# Reshaping a minibinder for a Polyangium STAS/SEC14 protein

The target is a STAS/SEC14 domain-containing protein from Polyangium, and the sequence used here may be just one domain of it. Its binding site is a largely hydrophobic helical surface, with several positively charged side chains and a neighbouring loop.

Target sequence: MPPDLSTPLHEADGFCRAGRHTYRCESAGIVFIRLGGDLFEDDVTAFFDAFAGLCDTSERGHVFWLVDLGRLGVITPGARTRAAKTPVRRENKGMVLFNGTFRQRMAVTLVDKATSLLQPQAPPLVSVSSEAEARAWIDKRRRELEARPLSA

The starting design, a 72-residue minibinder: MSFEEYYKEAKEKYKNSSDPAEVFNLFYDIILEGGFNVEDDEEFEEALKFSAEVIEEMEKAAAKMQKRRRRQ

Predicted complex (target, then binder):
């Protein structure tokens, strides 16, 4: 009789909503975003608030963005501006995007290259084909960061 | 601002600018707009050509900033 109250497993799995998107903070230091339409300023604000919260509680100080581009629509000017005005957190050790179109992957590559020339210490920005590859990249990056304590 | 307007504006500022940060901000906007919002492949290809020019100039500027004599 009450068939309407489907509690999606995604909500039970710790996903939150921001507009048409969902996101989840994972205890391993990952903010996982699943884009599901046009991206607005308020959506980006929610993502950055979640990222900052995870950074503030991170034991190792290593937090990553993991972004599914599969259903991304238009990036609105407000979203672009909001993202550009947010300072990069020290805990940010990389952003990995997956399921992007060819053009999106090329754009990510060009942005990462330009950023590396101007700010060599900026965190990596990469695009891969799948979530599994993205998580593997994060695992490898995390191992590299943990294996190289500076003599200080 | 349309992609064509961004592209034309960035080229003009690139030609006349001595401020690399200003050029980078315009480059950033063009690539994000072209890569995520523009559906026309020719506009995207134009953005790629502009990007290659900007990246080449950034590499030259980075090399000059080092100013260190190289040892053999």

The binder's second and third helices lie against the target helix running from Arg103 to Leu118, and the second also reaches target Arg80 and the loop around Ile75. Each step makes one or two replacements in the incumbent, the best binder so far. All structures and effects on binding are computed, so treat them as plausible guesses rather than measurements.

## 1. What does Asp29→Glu + Phe36→Leu do?

The pair is predicted to diminish binding, so the starting design stays. Binder Asp29 only grazes target Arg80, but Phe36 nestles among the target's Leu69, Leu72, Ile75, Gln104 and Ala107. The variant cannot be placed reliably on the target. A smaller leucine may underfill that hollow, though this step cannot separate the two replacements.

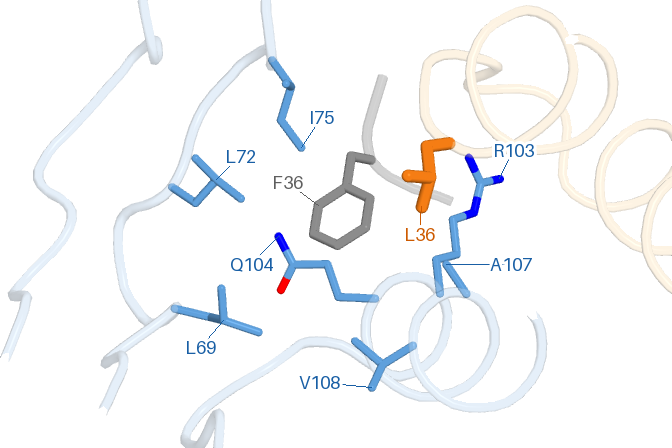
Phe36→Leu, with the old side chain in gray, the new one in orange and target residues including Leu69, Leu72 and Ile75 in blue. Each close-up shows one of several predicted models, with close polar atoms joined by dashes; only those that persist from model to model count as bonds in the text.

## 2. How does Asn25→Asp + Gly35→Ala fare?

Predicted binding is stronger, and both replacements carry forward. Binder position 25 has no steady target contact either way. Where Gly35 skimmed the surface, Ala35 rests on target Ala107, although binder Ile31 loses target Val111 and binder Gly34 loses its backbone hydrogen bond to target Arg103. Alanine may add packing and steady the helix, but the gain belongs to the pair.

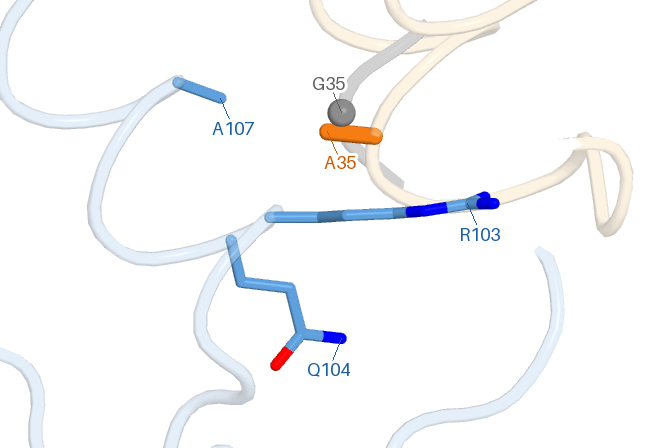
Gly35→Ala beside target Arg103, Gln104 and Ala107.

## 3. What comes of Pro20→Leu + Ala52→Leu?

Together they are predicted to boost binding, and both join the incumbent. Binder Leu20 settles against target Leu118, which proline only brushed. Binder Leu52 just reaches target Leu110, where alanine had no steady contact, and binder Ile55 now leans on Leu110 too. Wider hydrophobic coverage is a plausible reason.

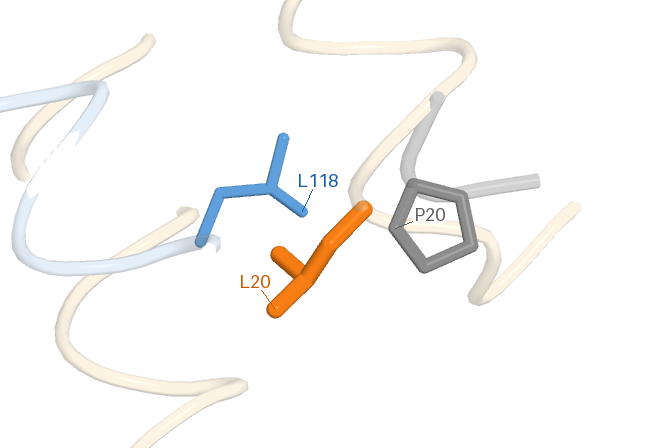
Pro20→Leu next to target Leu118.

## 4. Where does Ile31→Val + Glu33→Gln lead?

To much weaker predicted binding, so neither is kept. In the incumbent, Ile31 presses on target Ala107 and Leu110, while Glu33 forms a salt bridge with target Arg80. No dependable bound arrangement emerges for the variant. Valine shortens a hydrophobic side chain and glutamine removes a charge, and either or both could be responsible.

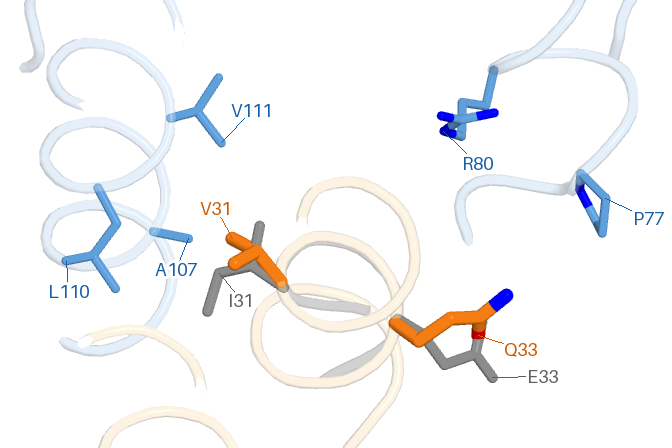
Ile31→Val + Glu33→Gln with target Arg80, Ala107, Leu110 and Val111.

## 5. What happens with Phe36→Tyr?

This replacement is predicted to diminish binding sharply, and the incumbent stands. Its Phe36 ring sits against target Leu72, Ile75 and Gln104, whereas the tyrosine version finds no convincing placement. The only addition is a hydroxyl, which suggests that this mostly nonpolar hollow lacks either the room or a hydrogen-bond partner for it.

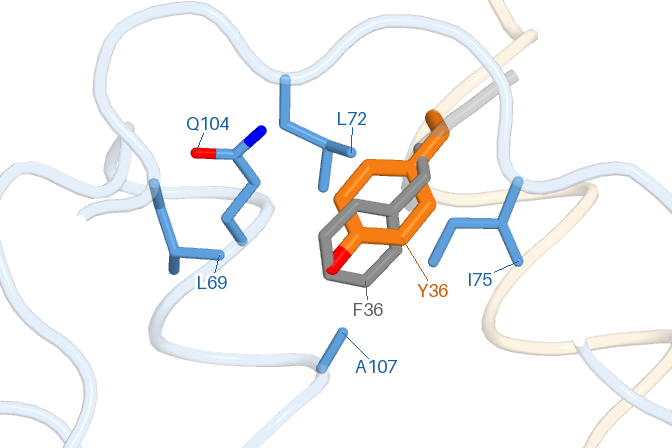
Phe36→Tyr among target Leu69, Leu72, Ile75 and Gln104.

## 6. How about Leu32→His + Phe44→Tyr?

Predicted binding is far weaker, and the pair is dropped. Binder Leu32 lies along target Arg80, and binder Phe44 covers target Arg103 and Met106. Both replacements add polarity, which may suit methionine and the hydrocarbon stems of the arginines poorly. The variant's position is too uncertain to reveal new contacts, and neither change can be blamed alone.

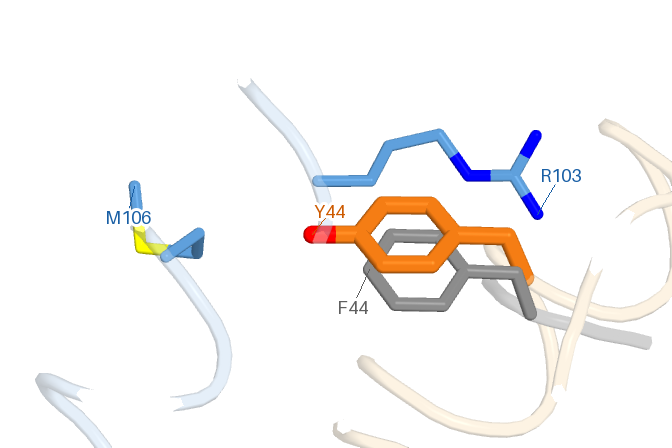
Phe44→Tyr beside target Arg103 and Met106.

## 7. What is the effect of Glu33→Asp?

It is predicted to diminish binding, so glutamate stays. Both acids form a salt bridge with target Arg80, so the contacts do not explain the difference. Aspartate is shorter by one carbon and generally less comfortable in a helix, and either property might matter.

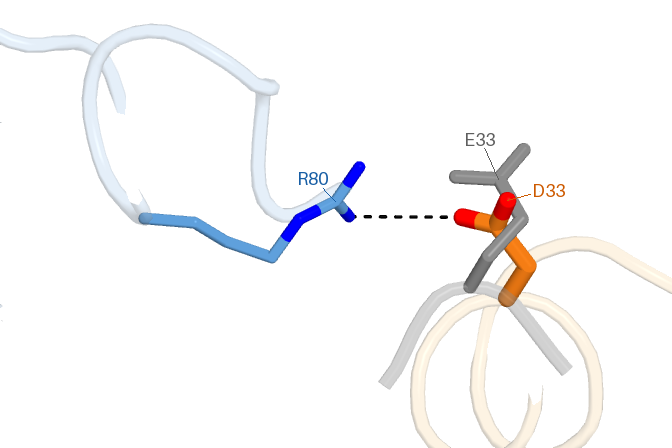
Glu33→Asp with target Arg80.

## 8. What follows from Leu20→Phe + Phe27→Met?

Predicted binding is essentially unchanged, and the incumbent keeps its place. Both new side chains touch more lightly than the old: binder position 20 on target Leu118, and position 27 on target Leu110, Val111 and Ala114. Meanwhile, binder Leu48 gains contact with target Leu110, and binder Ile55 with target Ala114, perhaps offsetting the looser fit.

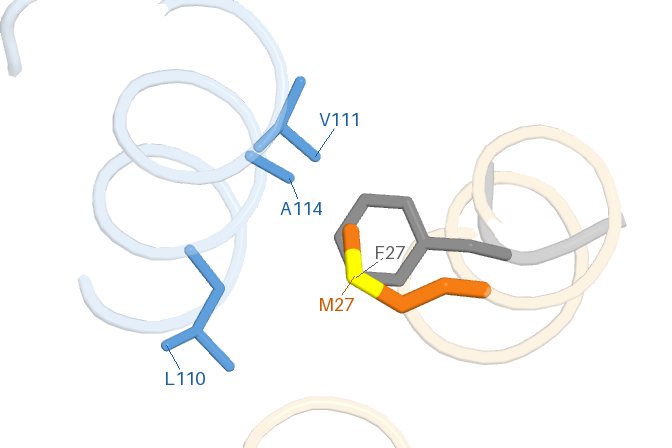
Phe27→Met near target Leu110, Val111 and Ala114.

## 9. How does Phe24→Glu play out?

Binding is predicted to be weaker, and the replacement is set aside. Binder Phe24 spans target Ala114, Thr115 and Leu118. Glutamate keeps only Leu118 of these and adds a hydrogen bond to target Gln119. Elsewhere, binder Tyr28 gains a hydrogen bond to target Thr115, while binder Met58 loses target Leu117. The new polar contacts apparently fail to repay the lost packing.

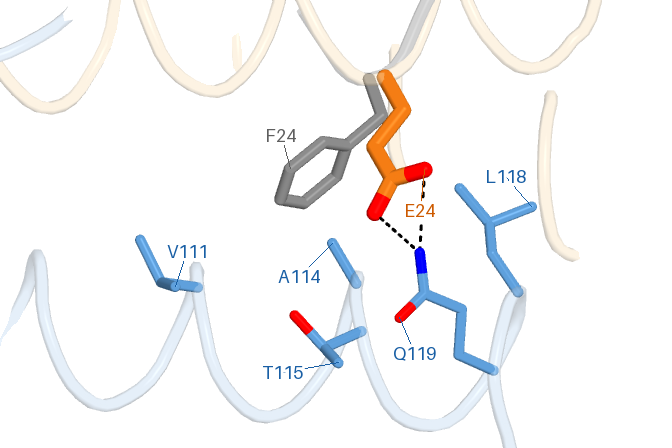
Phe24→Glu with target Ala114, Thr115, Leu118 and Gln119.

## 10. What does Phe27→Lys bring?

Weaker predicted binding, which leaves the incumbent in place. Phenylalanine lies across target Leu110, Val111 and Ala114, but lysine holds no steady contact, probably because its charge suits this greasy patch poorly. Binder Leu20 also loses target Leu118, and binder Phe24 loses target Ala114 and Thr115. New contacts from the binder's Tyr28, Leu32 and Ala35 do not appear to compensate.

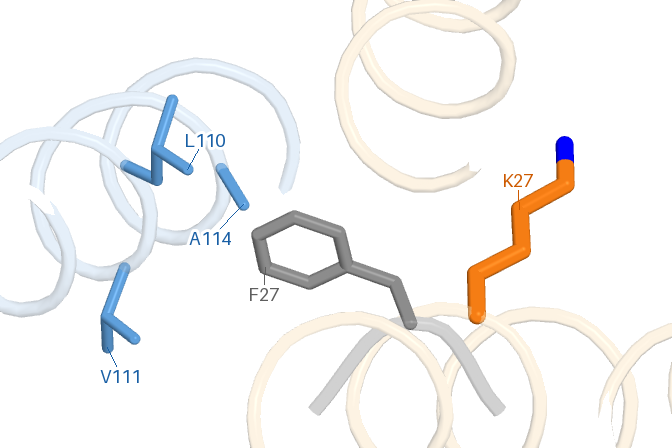
Phe27→Lys near target Leu110, Val111 and Ala114.

## 11. What about Leu48→Phe?

This change is predicted to diminish binding greatly and is discarded. Leu48, on the binder's third helix, rests against target Met106. With phenylalanine there, no trustworthy complex emerges. Both side chains are hydrophobic, so shape is the likelier issue: a broad, rigid ring may crowd the interface or the binder's own helices.

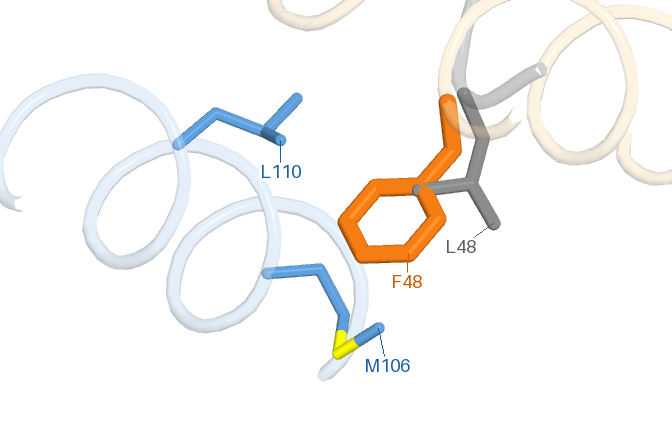
Leu48→Phe beside target Met106 and Leu110.

## 12. How does the design respond to Phe24→Tyr?

Tyrosine is predicted to boost binding and becomes part of the incumbent. Its ring preserves phenylalanine's contacts with target Ala114, Thr115 and Leu118, and it adds a hydrogen bond to Thr115. The contrast with glutamate in step 9 suggests that a polar group pays here when the ring's packing is retained.

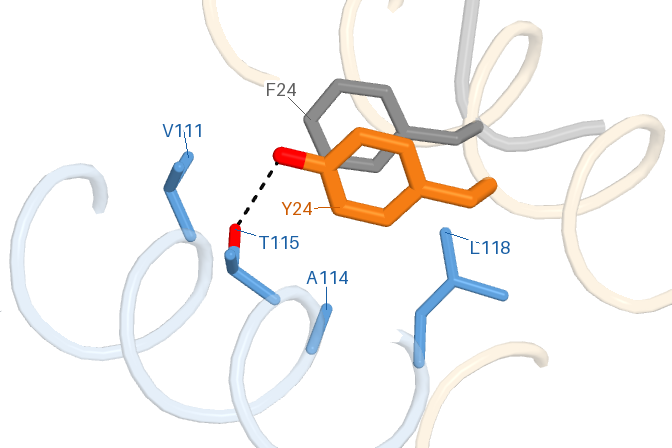
Phe24→Tyr with target Ala114, Thr115 and Leu118.

## 13. What results from Tyr28→Trp?

Predicted binding is weaker, so the binder keeps Tyr28. Either ring leans on target Val111, and the contacts offer no clear explanation. Tryptophan's extra bulk finds no new partner and may simply be harder to accommodate.

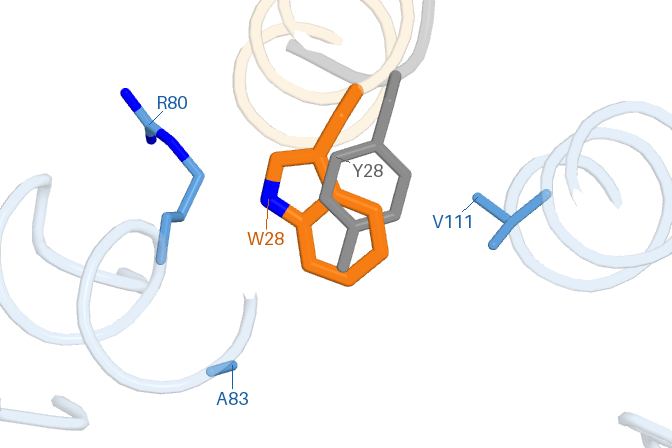
Tyr28→Trp near target Arg80, Ala83 and Val111.

## 14. Where does Phe27→Ile take the design?

Predicted binding becomes far weaker, and phenylalanine remains. Isoleucine has no lasting contact with the target, giving up the ring's hold on Leu110, Val111 and Ala114. Binder Leu48 picks up target Leu110, while binder Ala35 loses the contact it has by now with target Arg103. Hydrophobicity alone seems insufficient: a short, branched side chain may lack the reach that methionine partly supplied in step 8.

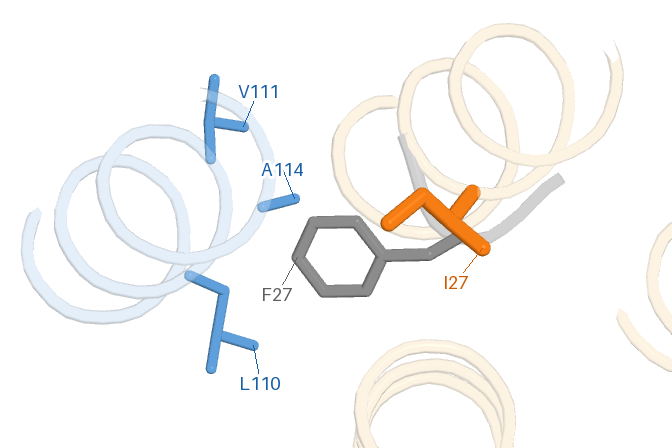
Phe27→Ile near target Leu110, Val111 and Ala114.

## 15. What does Phe36→Leu do on its own?

It is predicted to diminish binding severely and is not kept. The incumbent's ring fits against target Leu72, Ile75 and Gln104, while the leucine variant, as in step 1, cannot be positioned with confidence. With tyrosine also disfavored, this hollow seems to select for phenylalanine's particular size and flat, nonpolar shape.

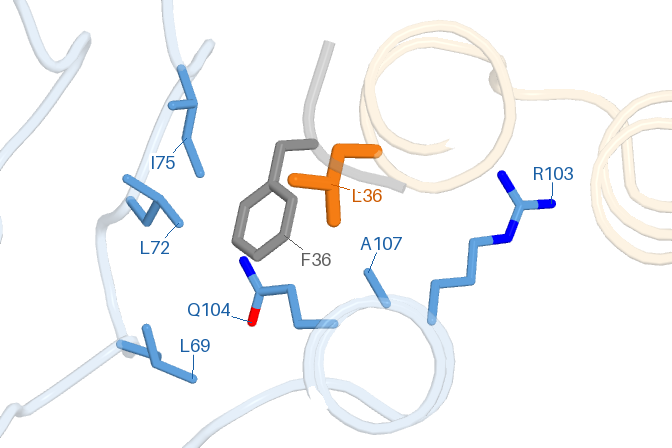
Phe36→Leu among target Leu69, Leu72, Ile75 and Gln104.

## 16. How does Ala21→Lys turn out?

Predicted binding is stronger, and lysine is adopted. Binder position 21 only grazes target Leu118 before and after, so the contacts do not account for the gain. An effect on the binder's own helix or surface charge is possible but speculative.

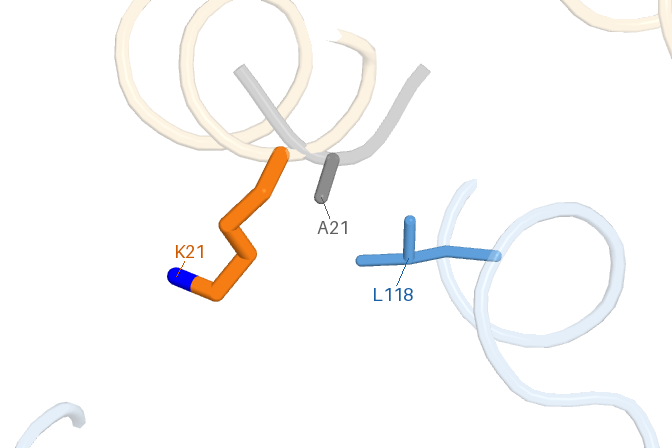
Ala21→Lys next to target Leu118.

## What does this target want from a binder?

The best design overall carries Pro20→Leu + Ala21→Lys + Phe24→Tyr + Asn25→Asp + Gly35→Ala + Ala52→Leu. Its predicted binding is far stronger than the starting design's, and its interface is modelled with confidence.

Final sequence: MSFEEYYKEAKEKYKNSSDLKEVYDLFYDIILEGAFNVEDDEEFEEALKFSLEVIEEMEKAAAKMQKRRRRQ

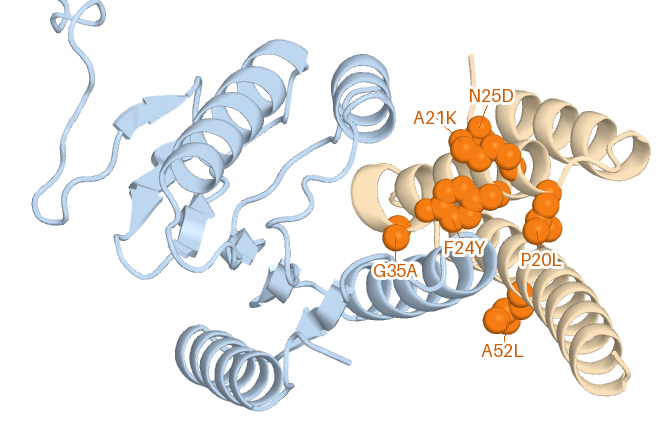
The final complex, with the target in pale blue, the binder in pale orange and side chains that differ from the start as orange spheres.

The predictions favor a closely fitted hydrophobic face on the binder's second helix. Phe36 fills the hollow by target Leu72 and Ile75, and Phe27 covers target Leu110, Val111 and Ala114. Tyrosine is preferred at binder position 24, where it combines packing with a hydrogen bond to target Thr115, and it fares better than tryptophan at 28. On the third helix, leucine at 48 suits target Met106.

The binder's Ile31, Leu32 and Phe44 extend this nonpolar face, as do the added Leu20 and Ala35, although each was changed only in a pair. Lys21 is favored for reasons that remain unclear. Around the face, binder acids meet the target's positive charges: Asp29 and Glu33 pair with Arg80, Asp41 with Arg103, and Glu59 with Lys113. Of these, only position 33 was varied alone, and there glutamate is preferred to aspartate.

The predictions argue against giving up the rings at binder positions 24, 27 and 36, adding a hydroxyl at 36, or adding bulk at 28 and 48. Even conservative replacements can be costly on this surface, so the modelled interface favors keeping the side chains that already fit and building new contacts around them.